Client: What surface does this minibinder cover on its target, the DUF6894 domain-containing protein from an unclassified Methylobacterium?

Target: MKLYFDFDDGRTQLRDEEGIDLPDVETARTEVLKTLGEIAKDALPKSDQQAFRATVRNASGDVVYSAKVTISGEQHEPSRT

Starting binder: MSELEKRIAELARIQQLSEFRLQQVIDEIKEAAENGEDVEELEEAAEKLREIYKKARKEYEKLVKEAQ

Consultant: It covers a patch where strands and loops meet a helix. The target's Phe5, Phe7, Leu14, Ile20 and Ile39 supply hydrophobic surface, bordered by acidic residues such as Glu18, Glu31 and Asp42. The binder's first helix makes most of the contacts, while its second meets the target from Glu18 to Asp21. All structures and binding outcomes here come from computation, not experiment.

Client: What happens with histidine in place of the binder's Asp27?

Consultant: The design ranks lower. Asp27, on the first helix, hydrogen bonds to Thr12 in a target loop, whereas histidine only rests against it. The bulkier ring apparently cannot make up for that bond.

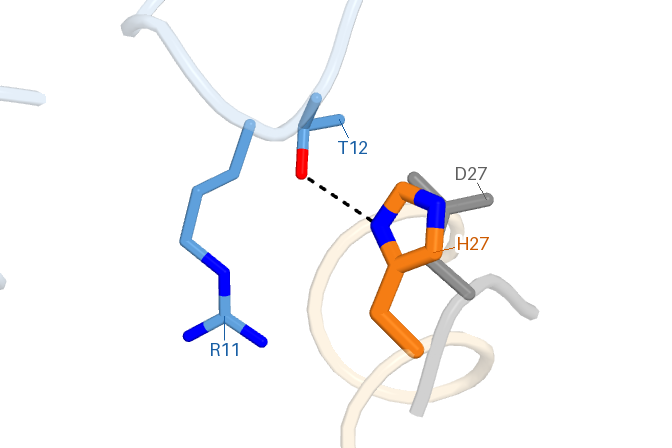
Histidine (orange) in place of binder Asp27 (gray), with target Arg11 and Thr12 in blue. In every panel, a dashed line is a polar contact in that particular model; the text counts only contacts that most of the models share.

Client: And asparagine in place of Arg21, on the same helix?

Consultant: Predicted affinity is far lower. Arg21 forms a salt bridge with the target's Asp42, and with asparagine the binder has no reliable placement. A short, neutral amide probably lacks both the reach and the charge to partner that carboxylate.

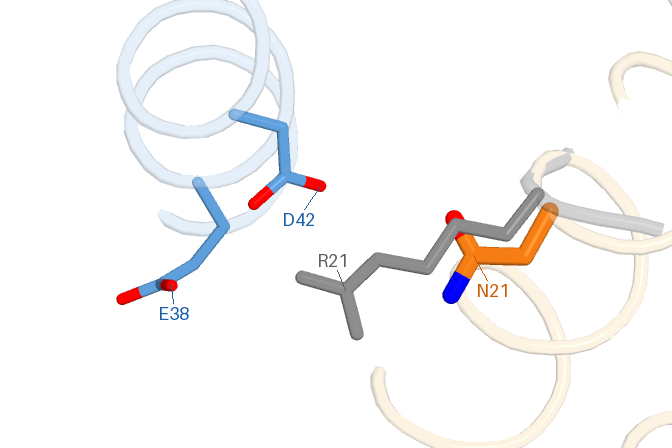
Asparagine in place of binder Arg21, laid onto the parent's pose beside target Glu38 and Asp42.

Client: How about isoleucine in place of Tyr53, on the binder's second helix?

Consultant: That is predicted to be harmful. The tyrosine hydrogen bonds to target Glu18, while isoleucine has no polar group to offer and makes no lasting contact. Binder Glu19 also loses its packing against target Leu14, so either loss may contribute.

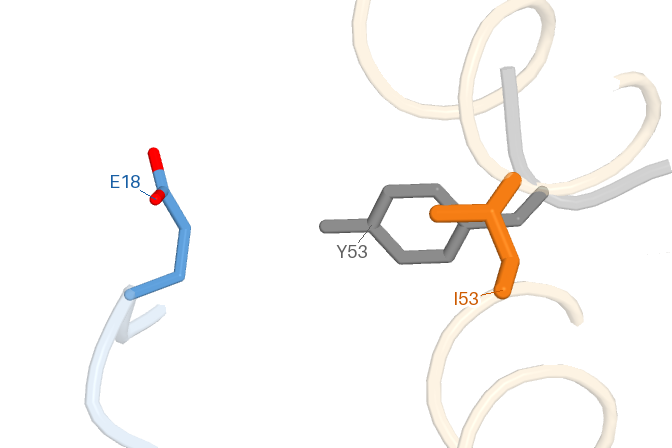
Isoleucine in place of binder Tyr53, with target Glu18.

Client: What does isoleucine in place of the binder's Ala56 do?

Consultant: It is inferior by the score. Neither residue at this second-helix position holds a contact with the target, so the contacts leave the drop unexplained.

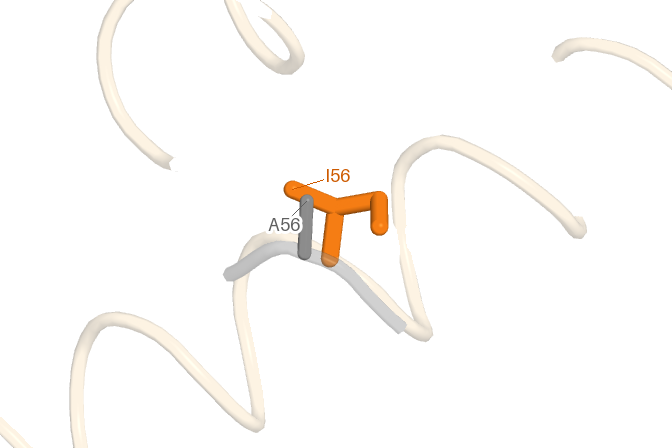
Isoleucine in place of binder Ala56, with no target residue near enough to draw.

Client: What about methionine in place of the binder's Gln16?

Consultant: The modelled interaction gets stronger, and this becomes the parent sequence, on which further mutations are made. From the first helix, glutamine lies against target Phe5, Phe7 and Thr35 and hydrogen bonds to the threonine. Methionine gives up that bond, keeps those neighbours and also reaches target Ile20. A flexible, nonpolar chain likely suits this largely hydrophobic spot better than an amide, which is costly to remove from water.

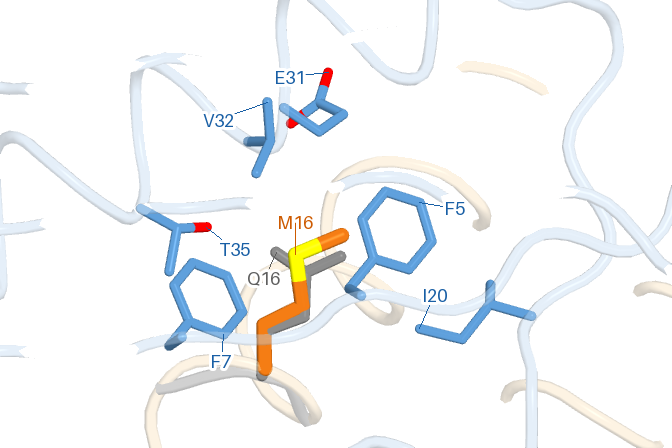
Methionine in place of binder Gln16, among target Phe5, Phe7, Ile20 and Thr35.

Client: And glutamate in place of the binder's Phe20?

Consultant: It ranks far lower. This first-helix ring sits against the target's Phe7, Leu14 and Ile39, along with loop residues Asp9 and Thr12. Glutamate yields no dependable model of the complex, plausibly because it puts a negative charge among hydrocarbons and beside an aspartate.

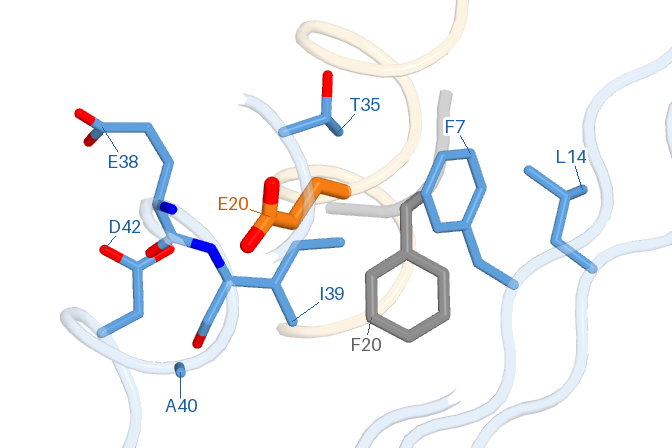
Glutamate in place of binder Phe20, overlaid on the parent's pose near target Phe7, Leu14 and Ile39.

Client: What about leucine in place of that same Phe20?

Consultant: Predicted affinity is again much lower. Leucine still meets target Phe7, Leu14 and Ile39 but no longer reaches Asp9 or Thr12. Being hydrophobic seems insufficient here: the broad, flat ring may be needed to span the site out to the loop.

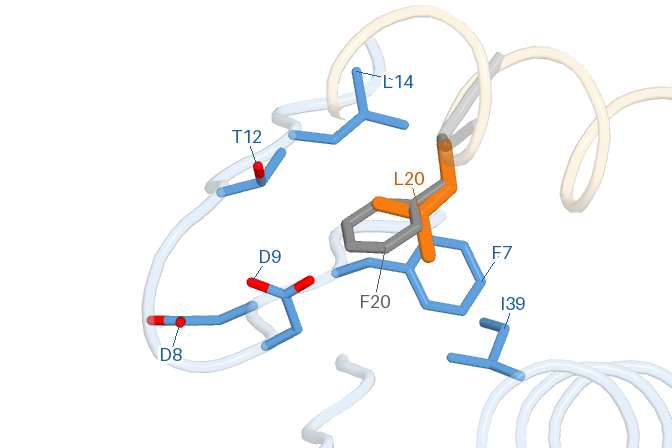
Leucine in place of binder Phe20, with target Phe7, Asp9, Thr12, Leu14 and Ile39.

Client: How does valine in place of the binder's Arg13 fare?

Consultant: The modelled interaction gets weaker. Arg13, on the first helix, makes a salt bridge to target Glu31 and lies along target Lys34 despite their like charges. Valine touches both but cannot pair with the acid, and binder Leu17 loses contact with target Thr35. The bridge appears to be worth more than any relief from repulsion.

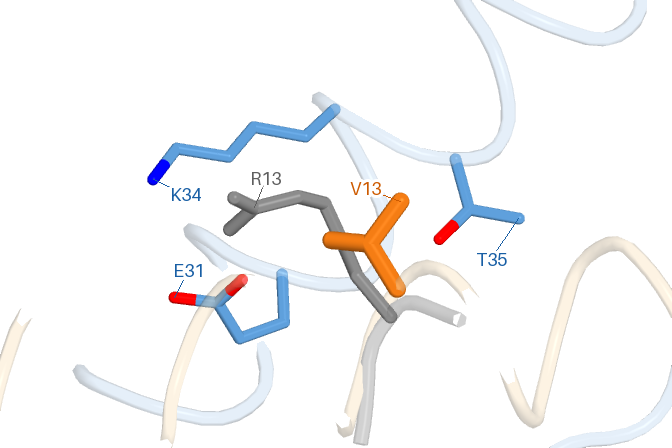
Valine in place of binder Arg13, with target Glu31, Lys34 and Thr35.

Client: The binder has its own Glu31. What if lysine takes its place?

Consultant: The design ranks about the same, and the parent sequence stays. This first-helix glutamate forms a salt bridge with Arg11 in a target loop, while lysine finds no stable partner. Not every modelled salt bridge matters, it seems.

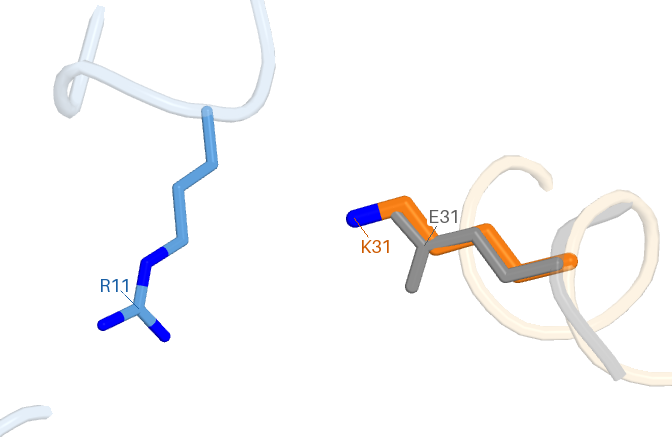
Lysine in place of binder Glu31, with target Arg11.

Client: And histidine in place of the binder's Tyr53?

Consultant: That is predicted to be harmless, though it is not carried forward. In the present parent the tyrosine only grazes target Glu18, and histidine hydrogen bonds to it. Considering isoleucine too, a ring able to donate a hydrogen bond may be what suits this position.

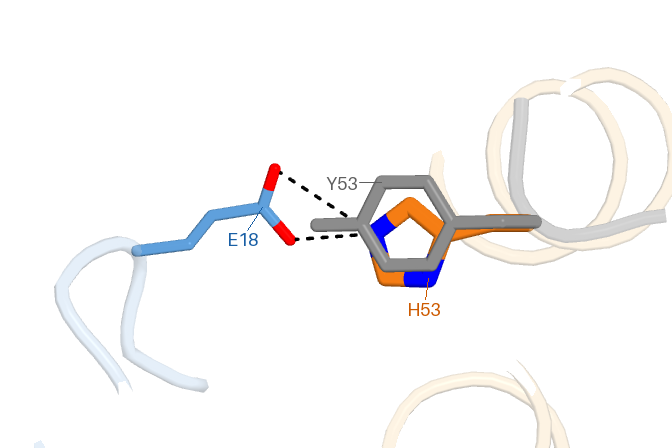
Histidine in place of binder Tyr53, with target Glu18.

Client: What comes of asparagine in place of the binder's Arg13?

Consultant: It is far inferior by the score. Asparagine hydrogen bonds to target Thr35 but forfeits both the salt bridge to target Glu31 and the packing along Lys34. Valine at least touches those two residues, which could explain its smaller penalty.

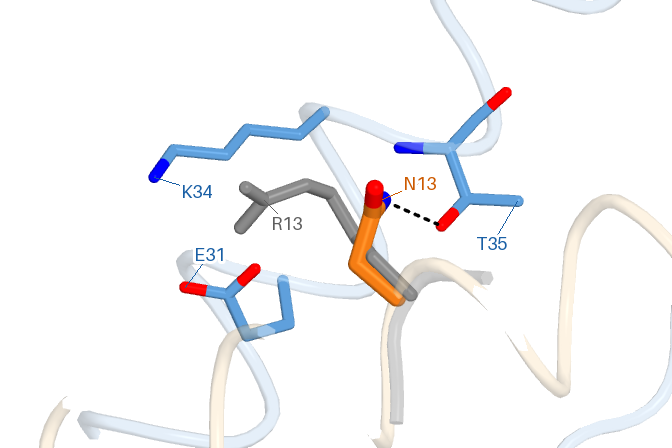
Asparagine in place of binder Arg13, with target Glu31, Lys34 and Thr35.

Client: What about asparagine in place of Arg21, now that the binder carries Met16?

Consultant: It ranks lower than the parent sequence. This time the binder has a placement, but asparagine scarcely reaches target Asp42, and binder Leu17 slips off target Thr35. The penalty is milder than before, perhaps because Met16 steadies the complex, yet both designs suggest the salt bridge is valuable.

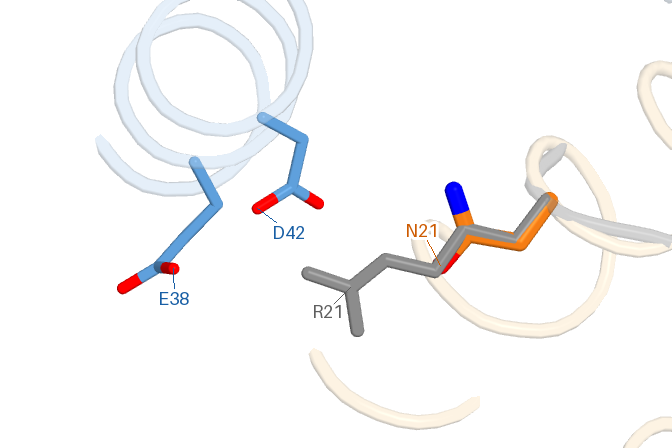
Asparagine in place of binder Arg21, with target Glu38 and Asp42.

Client: And glutamine in place of the binder's Glu31?

Consultant: Predicted affinity is essentially unchanged, so glutamate stays. The neutral amide loses the salt bridge to target Arg11 and makes no regular contact instead. As with lysine, that pairing looks dispensable.

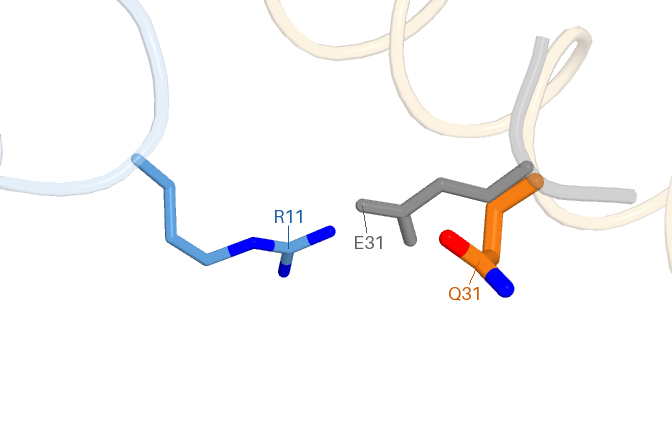
Glutamine in place of binder Glu31, with target Arg11.

Client: How does glutamine in place of the binder's Phe20 do?

Consultant: It is predicted to be very harmful. Without the ring against target Phe7, Leu14 and Ile39, no trustworthy binding arrangement emerges. Glutamine is uncharged, so charge alone is unlikely to explain the glutamate result. What all three replacements share is the loss of a large aromatic surface.

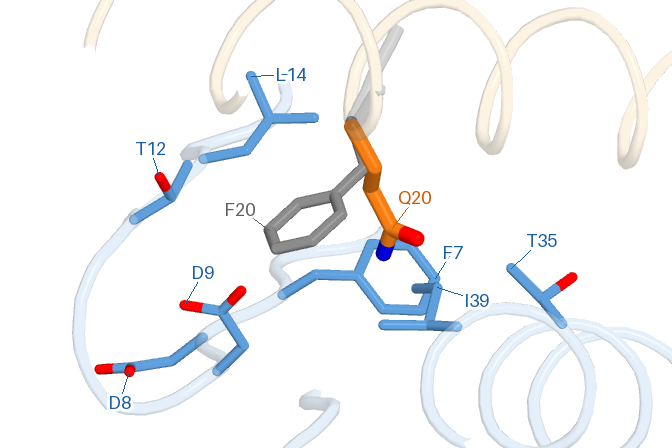
Glutamine in place of binder Phe20, laid onto the parent's pose near target Phe7, Asp9, Thr12, Leu14 and Ile39.

Client: What about histidine in place of the binder's Tyr60?

Consultant: This design ranks higher and becomes the parent sequence, with Met16 retained. Tyrosine, on the second helix, leans on target Ile20 and hydrogen bonds to the backbone of Asp21. Histidine does both and also packs against Asp21. Binder Val64 now meets that aspartate too, while binder Ala12 shifts from target Ile20 to Leu22. The smaller ring may let the binder settle more snugly against this strand.

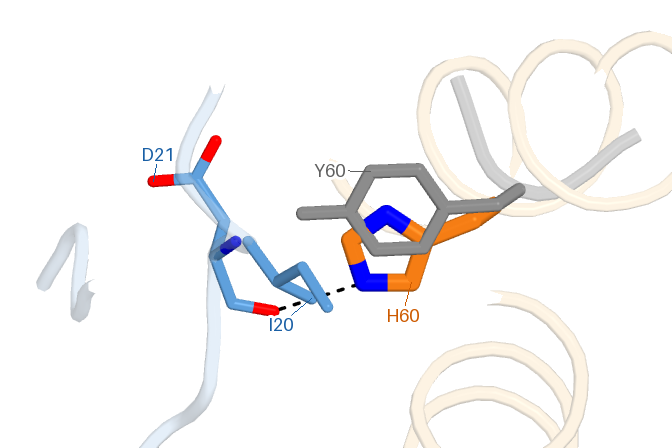
Histidine in place of binder Tyr60, with target Ile20 and Asp21.

Client: And lysine in place of the binder's Arg57?

Consultant: The two are about level by the score, and arginine remains. In this parent, the second-helix arginine hydrogen bonds to the backbone of target Gly19 but sits near the positive charge of target Lys2. Lysine instead lies against target Glu18 and forms a salt bridge with it, seemingly an even trade.

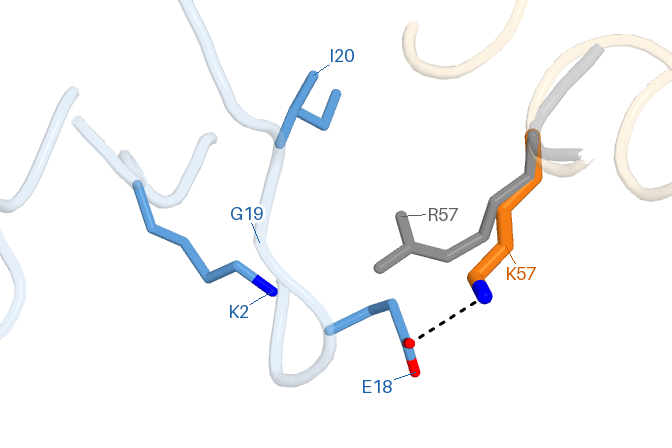
Lysine in place of binder Arg57, with target Lys2, Glu18, Gly19 and Ile20.

Client: With His60 present, what does glutamine in place of the binder's Glu31 do?

Consultant: It is again predicted to be harmless, and is not kept. Here glutamine hydrogen bonds to target Arg11 where glutamate forms a salt bridge. The ranking appears indifferent to how, or whether, this position engages that arginine.

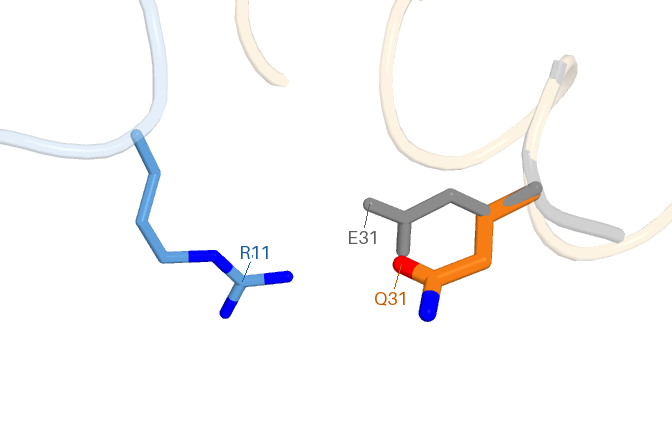
Glutamine in place of binder Glu31, beside target Arg11.

Client: What happens with glutamate in place of the binder's Met16?

Consultant: The modelled interaction gets much weaker. Methionine in this parent nestles among target Phe5, Phe7, Ile20, Glu31 and Thr35, whereas the glutamate design cannot be placed with confidence. Burying a carboxylate against nonpolar side chains and near another acid is probably costly, more so than burying the original neutral glutamine.

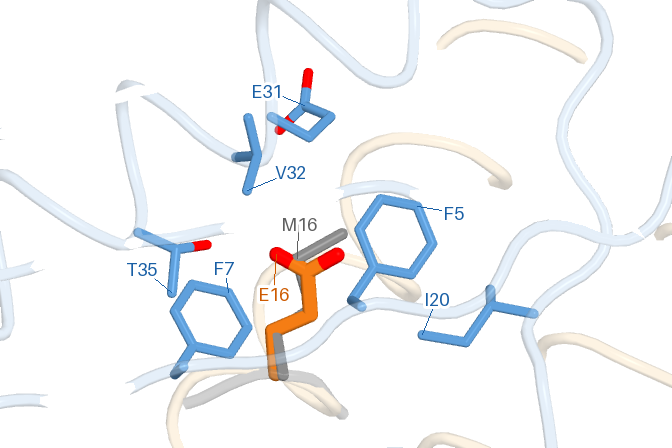
Glutamate in place of binder Met16, overlaid on the parent's pose among target Phe5, Phe7, Ile20, Glu31 and Thr35.

Client: And leucine in place of the binder's His60?

Consultant: Predicted affinity is lower. Leucine only brushes target Ile20 and loses both the packing and the backbone hydrogen bond at Asp21, while binder Ala12 returns from target Leu22 to Ile20. Tyrosine and histidine both supply that bond, suggesting that a polar ring serves this strand better than plain hydrocarbon.

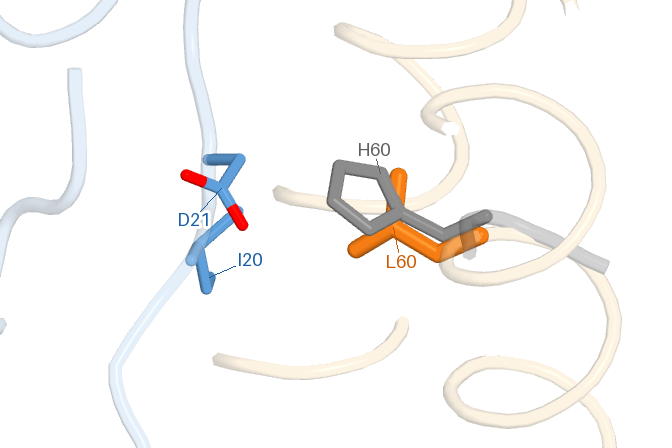
Leucine in place of binder His60, with target Ile20 and Asp21.

Client: Which design is best overall?

Consultant: The one with methionine in place of Gln16 and histidine in place of Tyr60. It ranks far higher than the start, and its interface is predicted with confidence.

Its sequence: MSELEKRIAELARIQMLSEFRLQQVIDEIKEAAENGEDVEELEEAAEKLREIYKKARKEHEKLVKEAQ

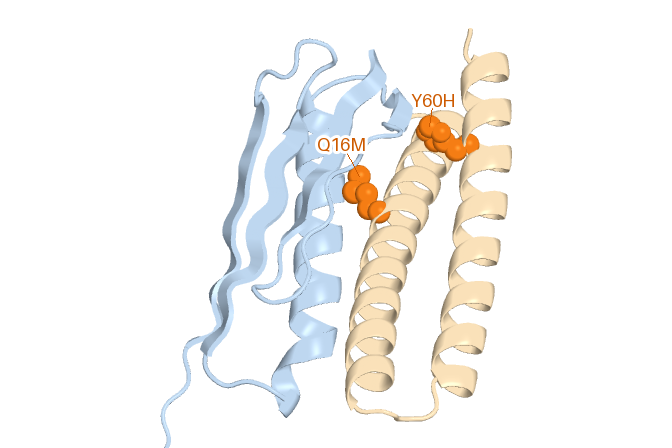
The final complex, with the target pale blue, the binder pale orange, and the side chains of binder Met16 and His60 as orange spheres.

Client: So what does this target want from a binder?

Consultant: The predictions favor a nonpolar centre on the binder's first helix: an aromatic ring at position 20 against target Phe7, Leu14 and Ile39, and methionine at 16 against target Phe5, Phe7 and Ile20. Around it they favor long, positive side chains, with binder Arg13 and Arg21 pairing with target Glu31 and Asp42, plus binder Asp27 hydrogen bonding to target Thr12. On the second helix they favor polar rings: histidine at 60 for the backbone of target Asp21, and tyrosine or histidine at 53 near target Glu18.

Binder position 31 tolerates lysine or glutamine, and 57 takes lysine as readily as arginine. The mutations to avoid, by these predictions, are those that put an acid at 16 or 20, trade the ring at 20 even for leucine, shorten the arginines at 13 and 21 to neutral residues, place histidine at 27, or bring branched hydrocarbon side chains to 53, 56 or 60.